# Side-chain chemistry at an antibody interface with MIX23

The site examined on the bilaterian protein MIX23 posed a problem of mixed chemistry. Its helices and adjoining loops presented acidic, basic and nonpolar side chains, so a binder had to displace water from the surface without leaving buried charges unpaired. The binder was an antibody Fv, and each variant was made from, and compared with, the best design so far, termed the incumbent. All structures and binding effects described here were predicted by computation, not measured in a laboratory.

Target sequence: MDLTQRVECADFQLFQANLKVMRDIDDKIINTLNSKLPTNFSRNDVNPSTTCKELFTELSSTYAHREKVIKGCITLSANRIKLLAGEKDADPDNASILKDLRKEQTKLRMLQSELGVEEVVKERSLKVFQERCRAYYKP

Starting Fv: VH: QITLKESGPTLVKPTQTLTLTCTFSGFDFSLLRRAMSWIRQPPGKALEWLASILTDDTKYNNPSLKSRLTVTKDTSKNQVVLTMTNMDPVDTATYYCARGHIGFIYRYFLDVWGQGTLVTVSS VL: DIQMTQSPSSLSTSVGDRVTITCRASQGISDYLAWYQQKPGKAPKLLIYAADLLESGVASRFSGSGSGTDFTFTISSLQPEDVATYFCQQGYSESLTFGQGTKLEIK

Co-folded model of the target and the binder:
């Protein structure tokens, strides 16, 4: 069981590792679309349209959750940068504040990059979904 | 279109073993990672989770009942089976089977439920 | 074992009113929280998953929020068909637990 991992903002290295695990869902859905779908459609108790709708729903819910978590982390980091900038203005020679501000700014840029990766992953997976399911389900 | 249906005895005597079958249709349990769960609800009371079985045959039992519960599956028959030993009148409840949510990280959110079956434990 | 505590246990209000129900977990559960609606004699119906994501086909007047230990379920404008018992459920651990439920009635 490899799926009790949780996406938290507090430990950024763990956040990135968890995000990679969550993105592996797309590869598993793609493998399902390519390898299992022809055999699945021969079953009398399964409708191809329902199967494709189920796969799309899983892709969509997974994207919605990942996007929510990344955007939440961006908001928290942006708010902390605003706080630290105010502290810097009040105590401009404090090396500890300057170090924390730079660190949080770097984290924010990395989070924004992760959101860009999400759009690429989403487009890739959606393309494969459409190629395999367009005859059966169009969202 | 996707359905789950519980079947089994509606009346059981104290100390007997209850066997309930959940028959599902409209989806392929092996296509994506999923969980099938058993939940009960005594009349007028809260829901209590009993057991889950995953696509890879991993099983989880409620720790307060663990020695009494066995969950198995037969994917060729589209069935999940709950066995609960040493039934007692306090076990009178409606028993549900439910499918975990289709996202495999969120498999423990129960997106499809059976209609439930009332099991009465009495002499 | 993760305990889920709901408040209030019952609520009576008018059509059109905003309804708020809370759920507290005995430990942090991130956003692994679901909300269900159950009408008398019926199976529960999933409304909200991952604390704030709306299940497909569920009316937009239903919403959820929260993370960690404190969660809120809201009906923005109560409708007559929303009379039911509502309960939360954590999916953080393999041992699922449910809140005790909130019975919602119309005055």
């Amino acid at each position: 069981m490899d799926l009790t991992q949780r996406v938290e903002c507090a430990d950024f290295q763990l956040f990135q590792a968890n995000l990679k695990v969550m993105r592996d869902i797309d590869d598993k859905i793609i493998n399902t679309l390519n390898s299992k779908l022809p055999t699945n459609f021969s079953r009398n108790d399964v409708n191809p349209s329902t199967t494709c709708k189920e796969l799309f729903t899983e892709l969509s819910s997974t994207y919605a959750h990942r996007e929510k978590v990344i955007k939440g982390c961006i908001t928290l980091s942006a708010n902390r940068i605003k706080l630290l900038a105010g502290e810097k203005d009040a105590d401009p020679d404090n090396a500890s504040i300057l170090k924390d501000l730079r660190k949080e700014q770097t984290k924010l840029r990395m989070l924004q990059s992760e959101l860009g990766v999400e759009e690429v992953v989403k487009e890739r997976s959606l393309k494969v979904f459409q190629e395999r399911c367009r005859a059966y389900y169009k969202p | 279109q996707i359905t789950l249906k519980e079947s089994g005895p509606t009346l059981v005597k104290p100390t007997q073993t209850l066997t309930l079958t959940c028959t599902f249709s409209g989806f392929d349990f092996s296509l994506l990672r999923r969980a099938m769960s058993w939940i009960r609800q005594p009349p007028g009371k809260a829901l209590e989770w009993l057991a889950s079985i995953l696509t890879d045959d991993t099983k989880y039992n409620n720790p307060s009942l663990k020695s009494r519960l066995t969950v198995t599956k037969d994917t060729s028959k589209n069935q999940v089976v709950l066995t609960m030993t040493n039934m007692d009148p306090v076990d009178t409840a409606t028993y549900y089977c439910a499918r975990g949510h289709i996202g495999f990280i969120y498999r423990y959110f129960l997106d499809v439920w059976g209609q439930g079956t009332l099991v009465t434990v009495s002499s | 074992d993760i305990q889920m505590t709901q408040s209030p246990s019952s609520l009576s209000t008018s059509v059109g009113d905003r309804v708020t129900i809370t759920c507290r977990a005995s430990q942090g559960i991130s956003d692994y929280l679901a909300w269900y609606q159950q009408k008398p004699g019926k199976a529960p119906k999933l409304l909200i998953y991952a604390a704030d994501l709306l299940e497909s086909g569920v009316a937009s007047r239903f919403s959820g929020s929260g993370s960690g230990t404190d969660f809120t379920f809201t009906i923005s404008s109560l409708q007559p068909e929303d009379v039911a018992t509502y309960f939360c459920q954590q999916g953080y651990s393999e041992s699922l637990t449910f809140g005790q439920g909130t019975k919602l009635e119309i005055k």

The prefixes H: and L: mark the binder's heavy and light chains, and unprefixed residues belong to the target. Numbering is sequential along each chain.

## 1. L:D31S and L:L53R

Provided L:D31S and L:L53R were present, the binder's hold was predicted to loosen greatly. In the incumbent, L:Asp31 of CDR-L1 formed a hydrogen bond to His65 and a salt bridge with Lys68, while L:Leu53 of CDR-L2 lay against Ala64 and His65. The variant could not be placed reliably, but removing an acid and adding a base near Lys68 plausibly spoiled the charge match.

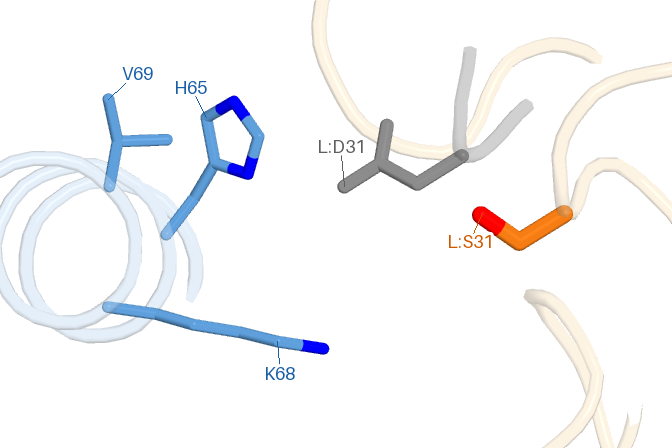
L:D31S near His65, Lys68 and Val69, with the old side chain gray, the new one orange and target residues blue. Throughout, dashed lines are the polar contacts of just the one model drawn; a bond that most other predictions lack is treated as absent in the text.

## 2. H:L32V and H:L54G

What happened to predicted binding with H:L32V and H:L54G was that it fell steeply. H:Leu32 of CDR-H1 had rested on Leu55 and Glu58, whereas H:Leu54 of CDR-H2 had made no lasting contact. No dependable complex emerged. Valine may have been too short to reach the helix, or glycine may have loosened its own loop.

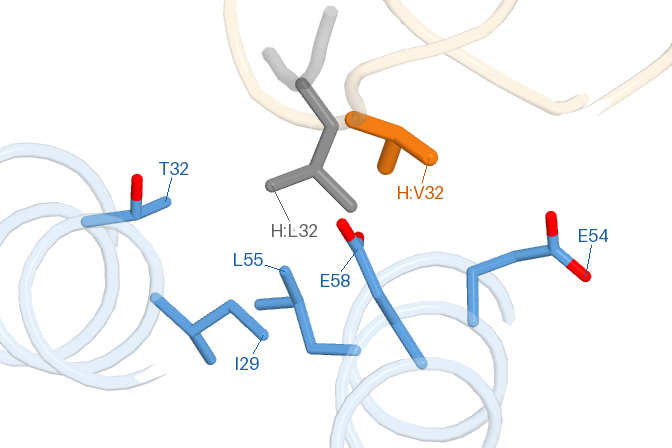
H:L32V beside Ile29, Glu54, Leu55 and Glu58.

## 3. H:I102R and H:G103N

When H:I102R and H:G103N were put into CDR-H3, computed affinity dropped sharply. Both original residues had only grazed Glu58, and the variant's placement was uncertain, so the contacts did not explain the loss. An altered loop shape was one possibility.

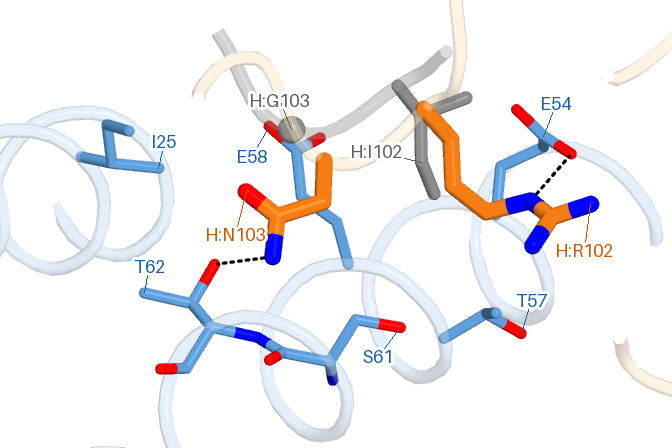
H:I102R and H:G103N with Ile25, Thr57, Glu58 and Ser61.

## 4. H:R34L and H:I105E

Carrying H:R34L and H:I105E, the binder was predicted to bind far less readily. H:Arg34 of CDR-H1 had formed a salt bridge with Glu54, and H:Ile105 of CDR-H3 had covered Met22 and Ile25. The new geometry was unresolved, but losing an ion pair and bringing a carboxylate to a nonpolar patch could each have been costly.

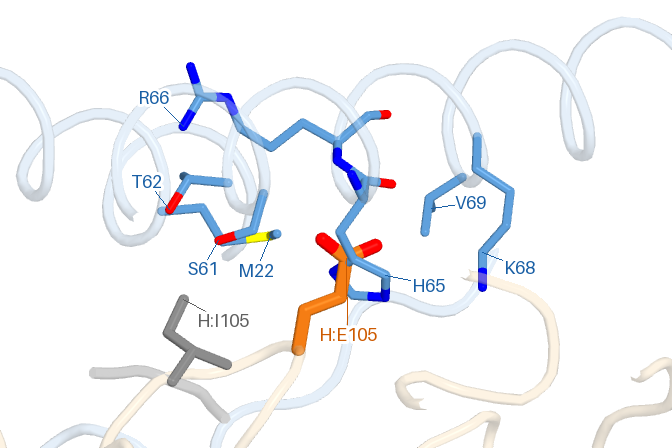
H:I105E overlaid on the earlier design's pose, with Met22, Thr62, His65 and Arg66.

## 5. H:F104N and H:I105F

Modelling of H:F104N with H:I105F placed the variant below the incumbent. Both CDR-H3 residues had leaned on Ile25, and H:Ile105 also on Met22. With no trustworthy structure for the variant, it could only be inferred that an aromatic ring at the second position did not compensate for a small polar amide at the first.

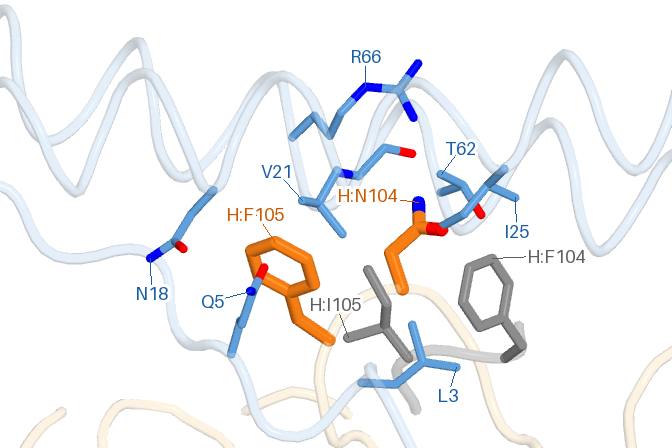
H:F104N and H:I105F overlaid on the earlier design's pose, with Asn18, Val21, Met22 and Ile25.

## 6. H:H101L and L:Y92R

With H:H101L and L:Y92R present, the binder's hold was expected to loosen. H:His101 of CDR-H3 had just brushed Ser61, while L:Tyr92 of CDR-L3 had lain against Arg6 and hydrogen-bonded to it. An arginine facing Arg6 would invite repulsion, although the variant gave no reliable arrangement and the leucine may also have contributed.

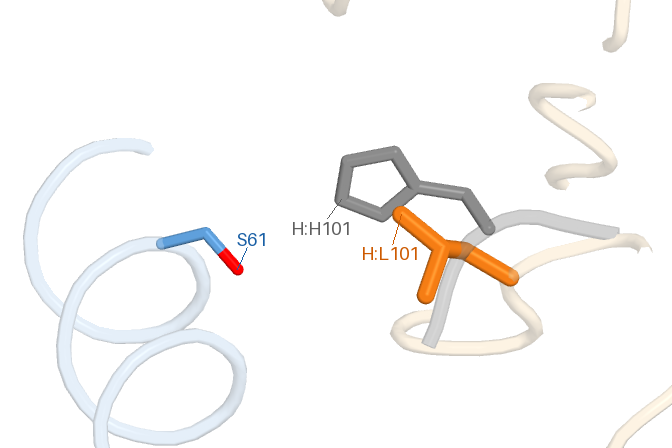
H:H101L beside Ser61.

## 7. H:I105L

What happened to computed binding with H:I105L was that it stayed about level. Leucine kept the contact with Met22 and exchanged Ile25 for Gln5 and Val7. Nearby, H:Phe104 reached Met22, and H:Arg107 gained a hydrogen bond to the Gln5 backbone. The position apparently tolerated either aliphatic isomer, and the starting design remained the incumbent.

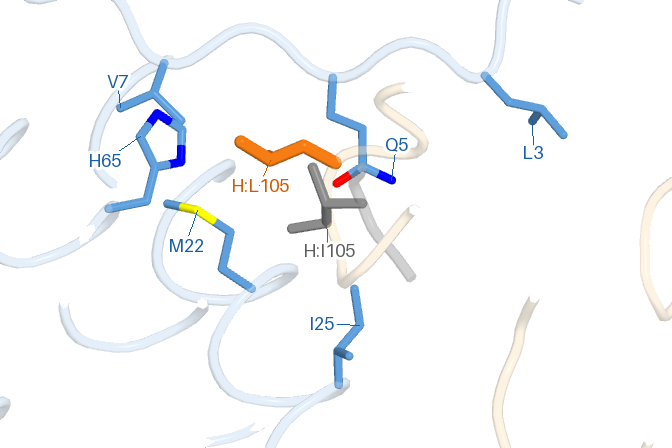
H:I105L among Gln5, Val7, Met22 and Ile25.

## 8. L:S30D and L:L53Y

When L:S30D and L:L53Y were introduced, predicted affinity held roughly steady. In CDR-L1, L:Asp30 met Arg6, where serine had only skimmed Val7. L:Tyr53 lay against Ala64 and Lys68 and hydrogen-bonded to the backbone of Ala64 and His65, but L:Asp31 lost its bond to His65. Gains and losses may have cancelled, and neither replacement was kept.

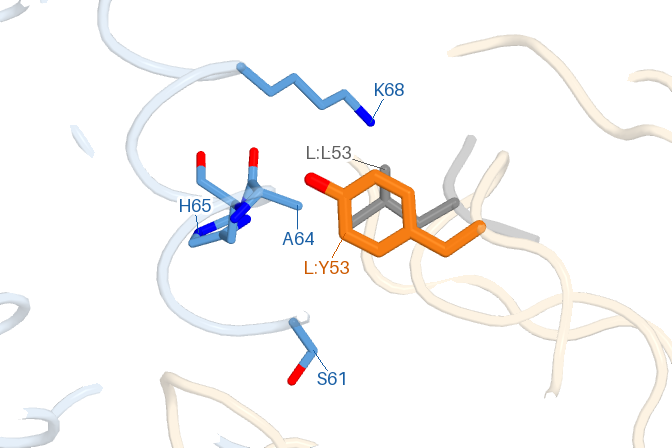
L:L53Y with Ser61, Ala64, His65 and Lys68.

## 9. H:R33G and L:Y49V

Bearing H:R33G and L:Y49V, the binder was modelled as binding much less readily. H:Arg33 of CDR-H1 had stood near the similarly charged Lys28, and the framework residue L:Tyr49 had rested on Ser61. No credible pose was obtained. Any relief of repulsion was presumably outweighed by the missing ring, by glycine's flexibility, or by both.

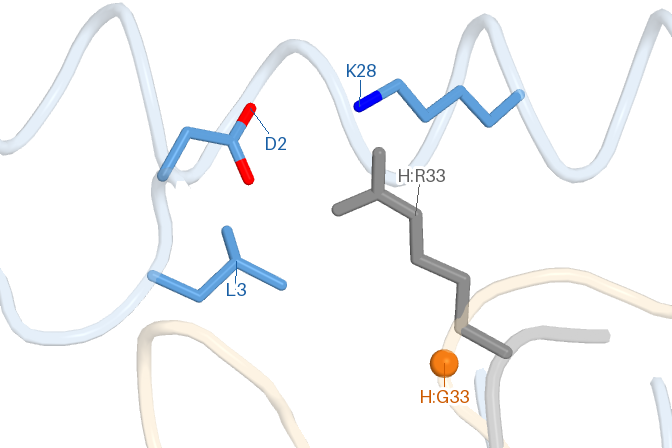
H:R33G overlaid on the earlier design's pose, with Asp2, Leu3 and Lys28.

## 10. H:H101R

Modelling of H:H101R against the target placed it above the incumbent. Histidine had brushed only Ser61, whereas arginine lightly touched Thr57, Glu58 and Ser61. The binder shifted, so that H:Phe104 gained Asn18, Val21 and Met22 while H:Ile105 left Met22. A long cation plausibly suited the neighbourhood of Glu58, though its slight contacts suggested that part of the benefit came from the repositioned loop. This variant became the incumbent.

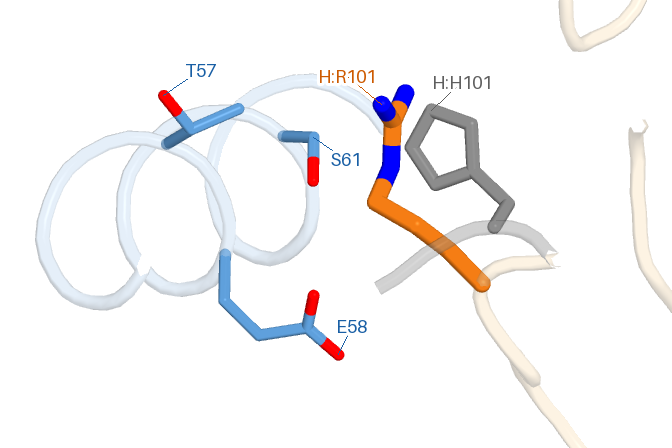
H:H101R beside Thr57, Glu58 and Ser61.

## 11. L:D31V

Provided L:D31V was present, the predicted hold on the target loosened. Valine still touched Lys68 but could form neither the aspartate's salt bridge with it nor the hydrogen bond to His65. Among other adjustments, H:Phe104 exchanged Asn18 and Val21 for Thr62. This single replacement suggested that nonpolar contact was a poor substitute for a carboxylate here.

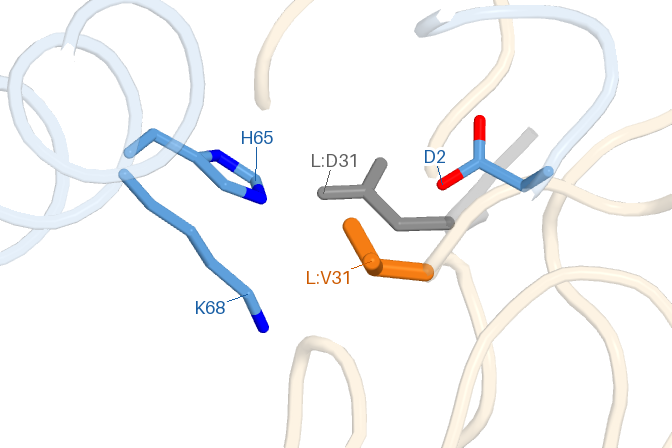
L:D31V with Asp2, His65 and Lys68.

## 12. H:L32F and H:I105L

What happened to modelled binding with H:L32F and H:I105L was that it went up. H:Phe32 retained Leu55 and Glu58 and added Ile29 and Glu54, while H:Leu105 met Glu8 and Asn18, where isoleucine had lacked a steady partner. As the pose moved, H:Asp28 formed a salt bridge with Lys36 and H:Phe104 gained Glu8 and Phe15, although it left Val21.

The larger ring probably filled the space between helices more fully. However, H:I105L had been neutral only in an earlier background, so the credit could not be divided. Both replacements were carried forward.

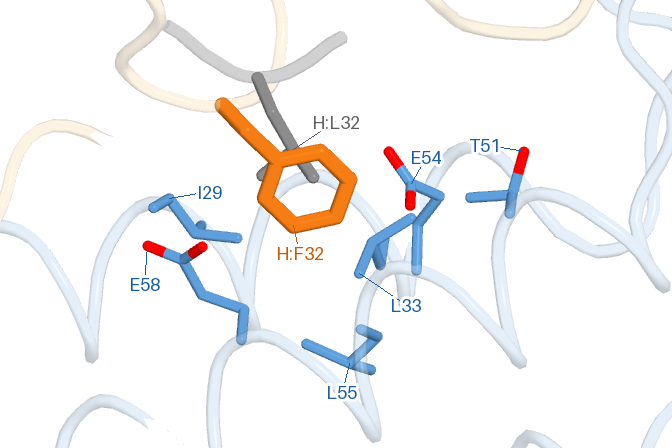
H:L32F among Ile29, Thr51, Glu54, Leu55 and Glu58.

## 13. L:D31E and L:A50Y

When L:D31E and L:A50Y were put into the binder, computed affinity was essentially unchanged. L:Glu31 preserved the salt bridge with Arg6 and the hydrogen bond to His65, and still touched Lys68, though without the ion pair. In CDR-L2, L:Tyr50 repeated alanine's contact with His65 and its backbone hydrogen bond to Lys68. The extra bulk seemingly added little, and the incumbent stood.

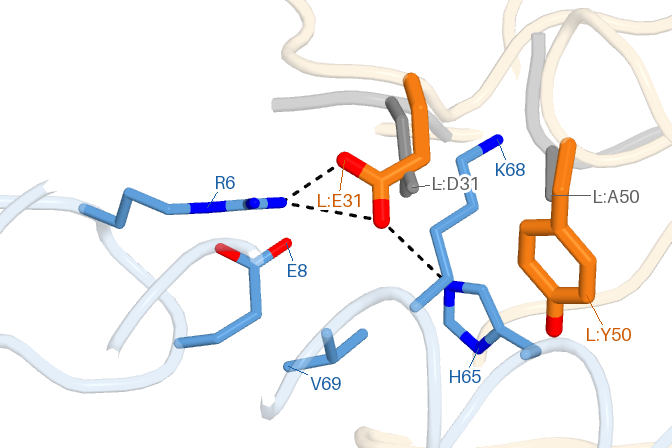
L:D31E and L:A50Y with Arg6, Glu8, His65 and Lys68.

## 14. H:D28S and H:F104Y

Given H:D28S and H:F104Y, the binder was predicted to bind less readily. In CDR-H1, H:Ser28 gave up the salt bridge with Lys36 and only grazed Val46. H:Phe104 had contacted Glu8, Phe15, Asn18, Leu19, Met22 and Arg66; tyrosine kept just Asn18, now with a hydrogen bond, and Met22. Either the lost charge or a hydroxyl ill suited to this pose could have been responsible.

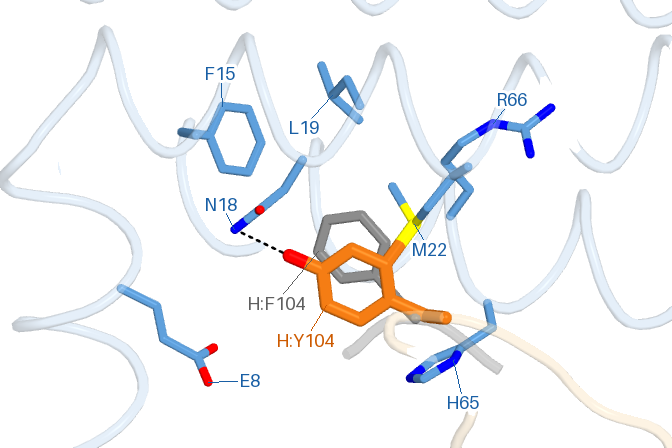
H:F104Y among Glu8, Phe15, Asn18, Leu19 and Met22.

## 15. H:G26Y and H:G103L

Modelling of H:G26Y with H:G103L ranked the variant above the incumbent. Both glycines had made only glancing contact. H:Tyr26 of CDR-H1 now lay against Asp45, with a backbone hydrogen bond to it, and H:Leu103 of CDR-H3 reached His65. The binder resettled, bringing H:Phe27 onto Glu54 and H:Leu31 onto Phe41, while H:Asp28 traded its Lys36 salt bridge for contact with Arg43.

Added surface or stiffer loops could have explained the gain, but neither replacement was tested alone. Both passed into the new incumbent.

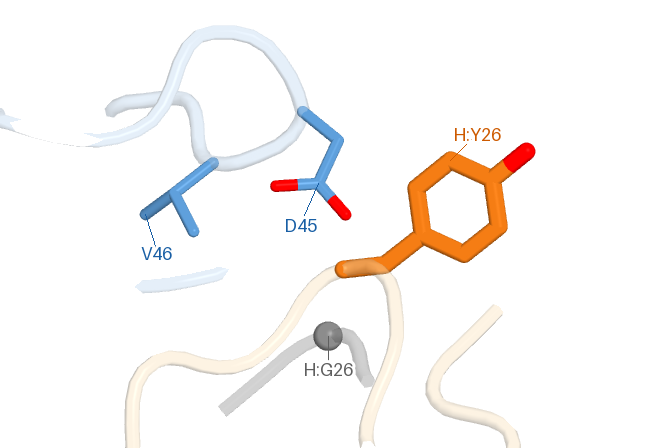
H:G26Y beside Asp45 and Val46.

## 16. H:D28S and H:F104Y in the new background

With H:D28S and H:F104Y present in this incumbent, the predicted hold stayed much the same. H:Ser28 left Arg43 and brushed Val46, and H:Tyr104 kept Met22 while exchanging Asn18 and Val21 for Glu8 and Phe15. H:Leu105 gained Asn18 and Met22, but H:Tyr26 lost Asp45. The pair may have cost less than in variant 14 because no Lys36 salt bridge remained to be broken. It was not retained.

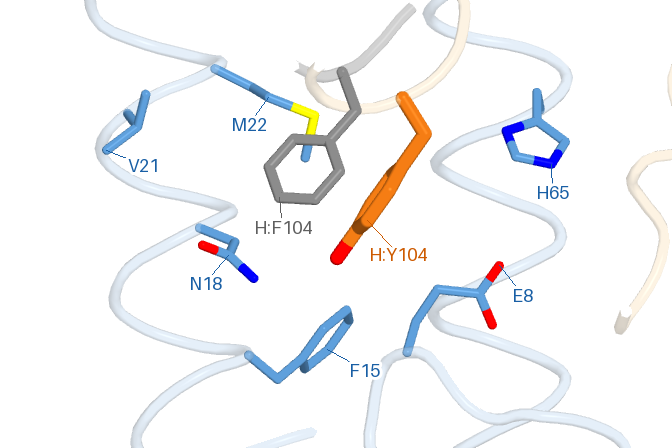
H:F104Y with Glu8, Phe15, Asn18, Val21 and Met22.

## 17. L:D52R

What happened to predicted binding with L:D52R was that it fell drastically. L:Asp52 of CDR-L2 had formed a salt bridge with Lys68, whereas arginine found no stable partner. The binder moved, and even heavy-chain contacts were lost, including H:Ile2 with Glu54 and H:Tyr26 with Asp45. Reversing the charge probably turned an anchoring attraction into repulsion.

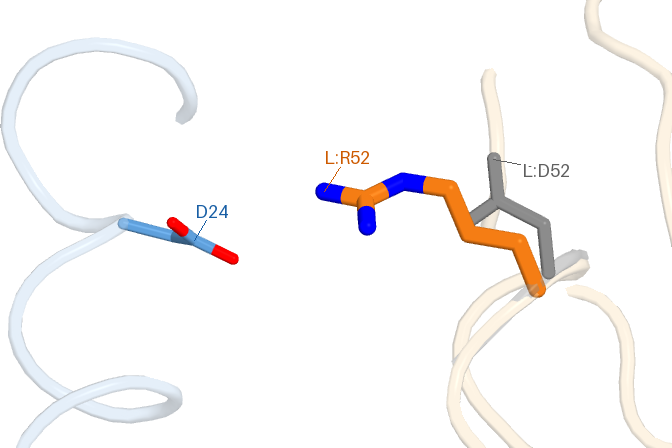
L:D52R with Asp24, the earlier binder overlaid on the new pose.

## The preferred design and the requirements of the site

The best design was variant 15, which carried H:G26Y, H:L32F, H:H101R, H:G103L and H:I105L with an unaltered light chain. It was predicted to bind far better than the starting Fv, and its interface was modelled with confidence.

Final Fv: VH: QITLKESGPTLVKPTQTLTLTCTFSYFDFSLFRRAMSWIRQPPGKALEWLASILTDDTKYNNPSLKSRLTVTKDTSKNQVVLTMTNMDPVDTATYYCARGRILFLYRYFLDVWGQGTLVTVSS VL: DIQMTQSPSSLSTSVGDRVTITCRASQGISDYLAWYQQKPGKAPKLLIYAADLLESGVASRFSGSGSGTDFTFTISSLQPEDVATYFCQQGYSESLTFGQGTKLEIK

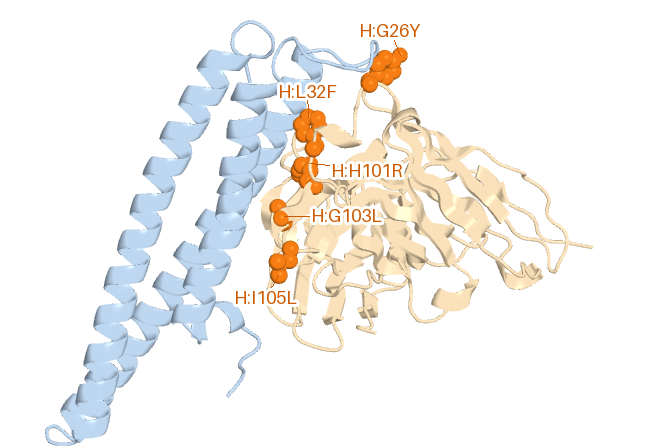
The whole final complex, with the target pale blue, the binder pale orange and side chains differing from the start as orange spheres.

The predictions favored complementary charges along the helix running from Glu54 to Lys68. At its acidic end, H:Arg34 paired with Glu54 and Glu58, and H:Arg99 with Glu54, while H:Arg101 lay on Thr57 and hydrogen-bonded to Ser61. At its basic end, L:Asp31 and L:Asp52 engaged Lys68. The clearest evidence, from single replacements, supported H:Arg101 and these two acids.

The predictions also favored substantial nonpolar or aromatic side chains around those charges: H:Phe32 against Thr51, Glu54 and Leu55, H:Tyr26 on Asp45, H:Leu103 on His65, and H:Phe104 over Asn18, Val21 and Met22. These preferences rested on paired replacements and were individually less certain.

The changes to avoid, by these predictions, were removal or reversal of the acids facing Lys68 and, more tentatively, shortened packing residues, a cation opposite Arg6, or small polar and acidic groups facing Met22 and Ile25. Because the same replacements could be harmful in one background and neutral in another, each preference was best read together with the pose in which it arose.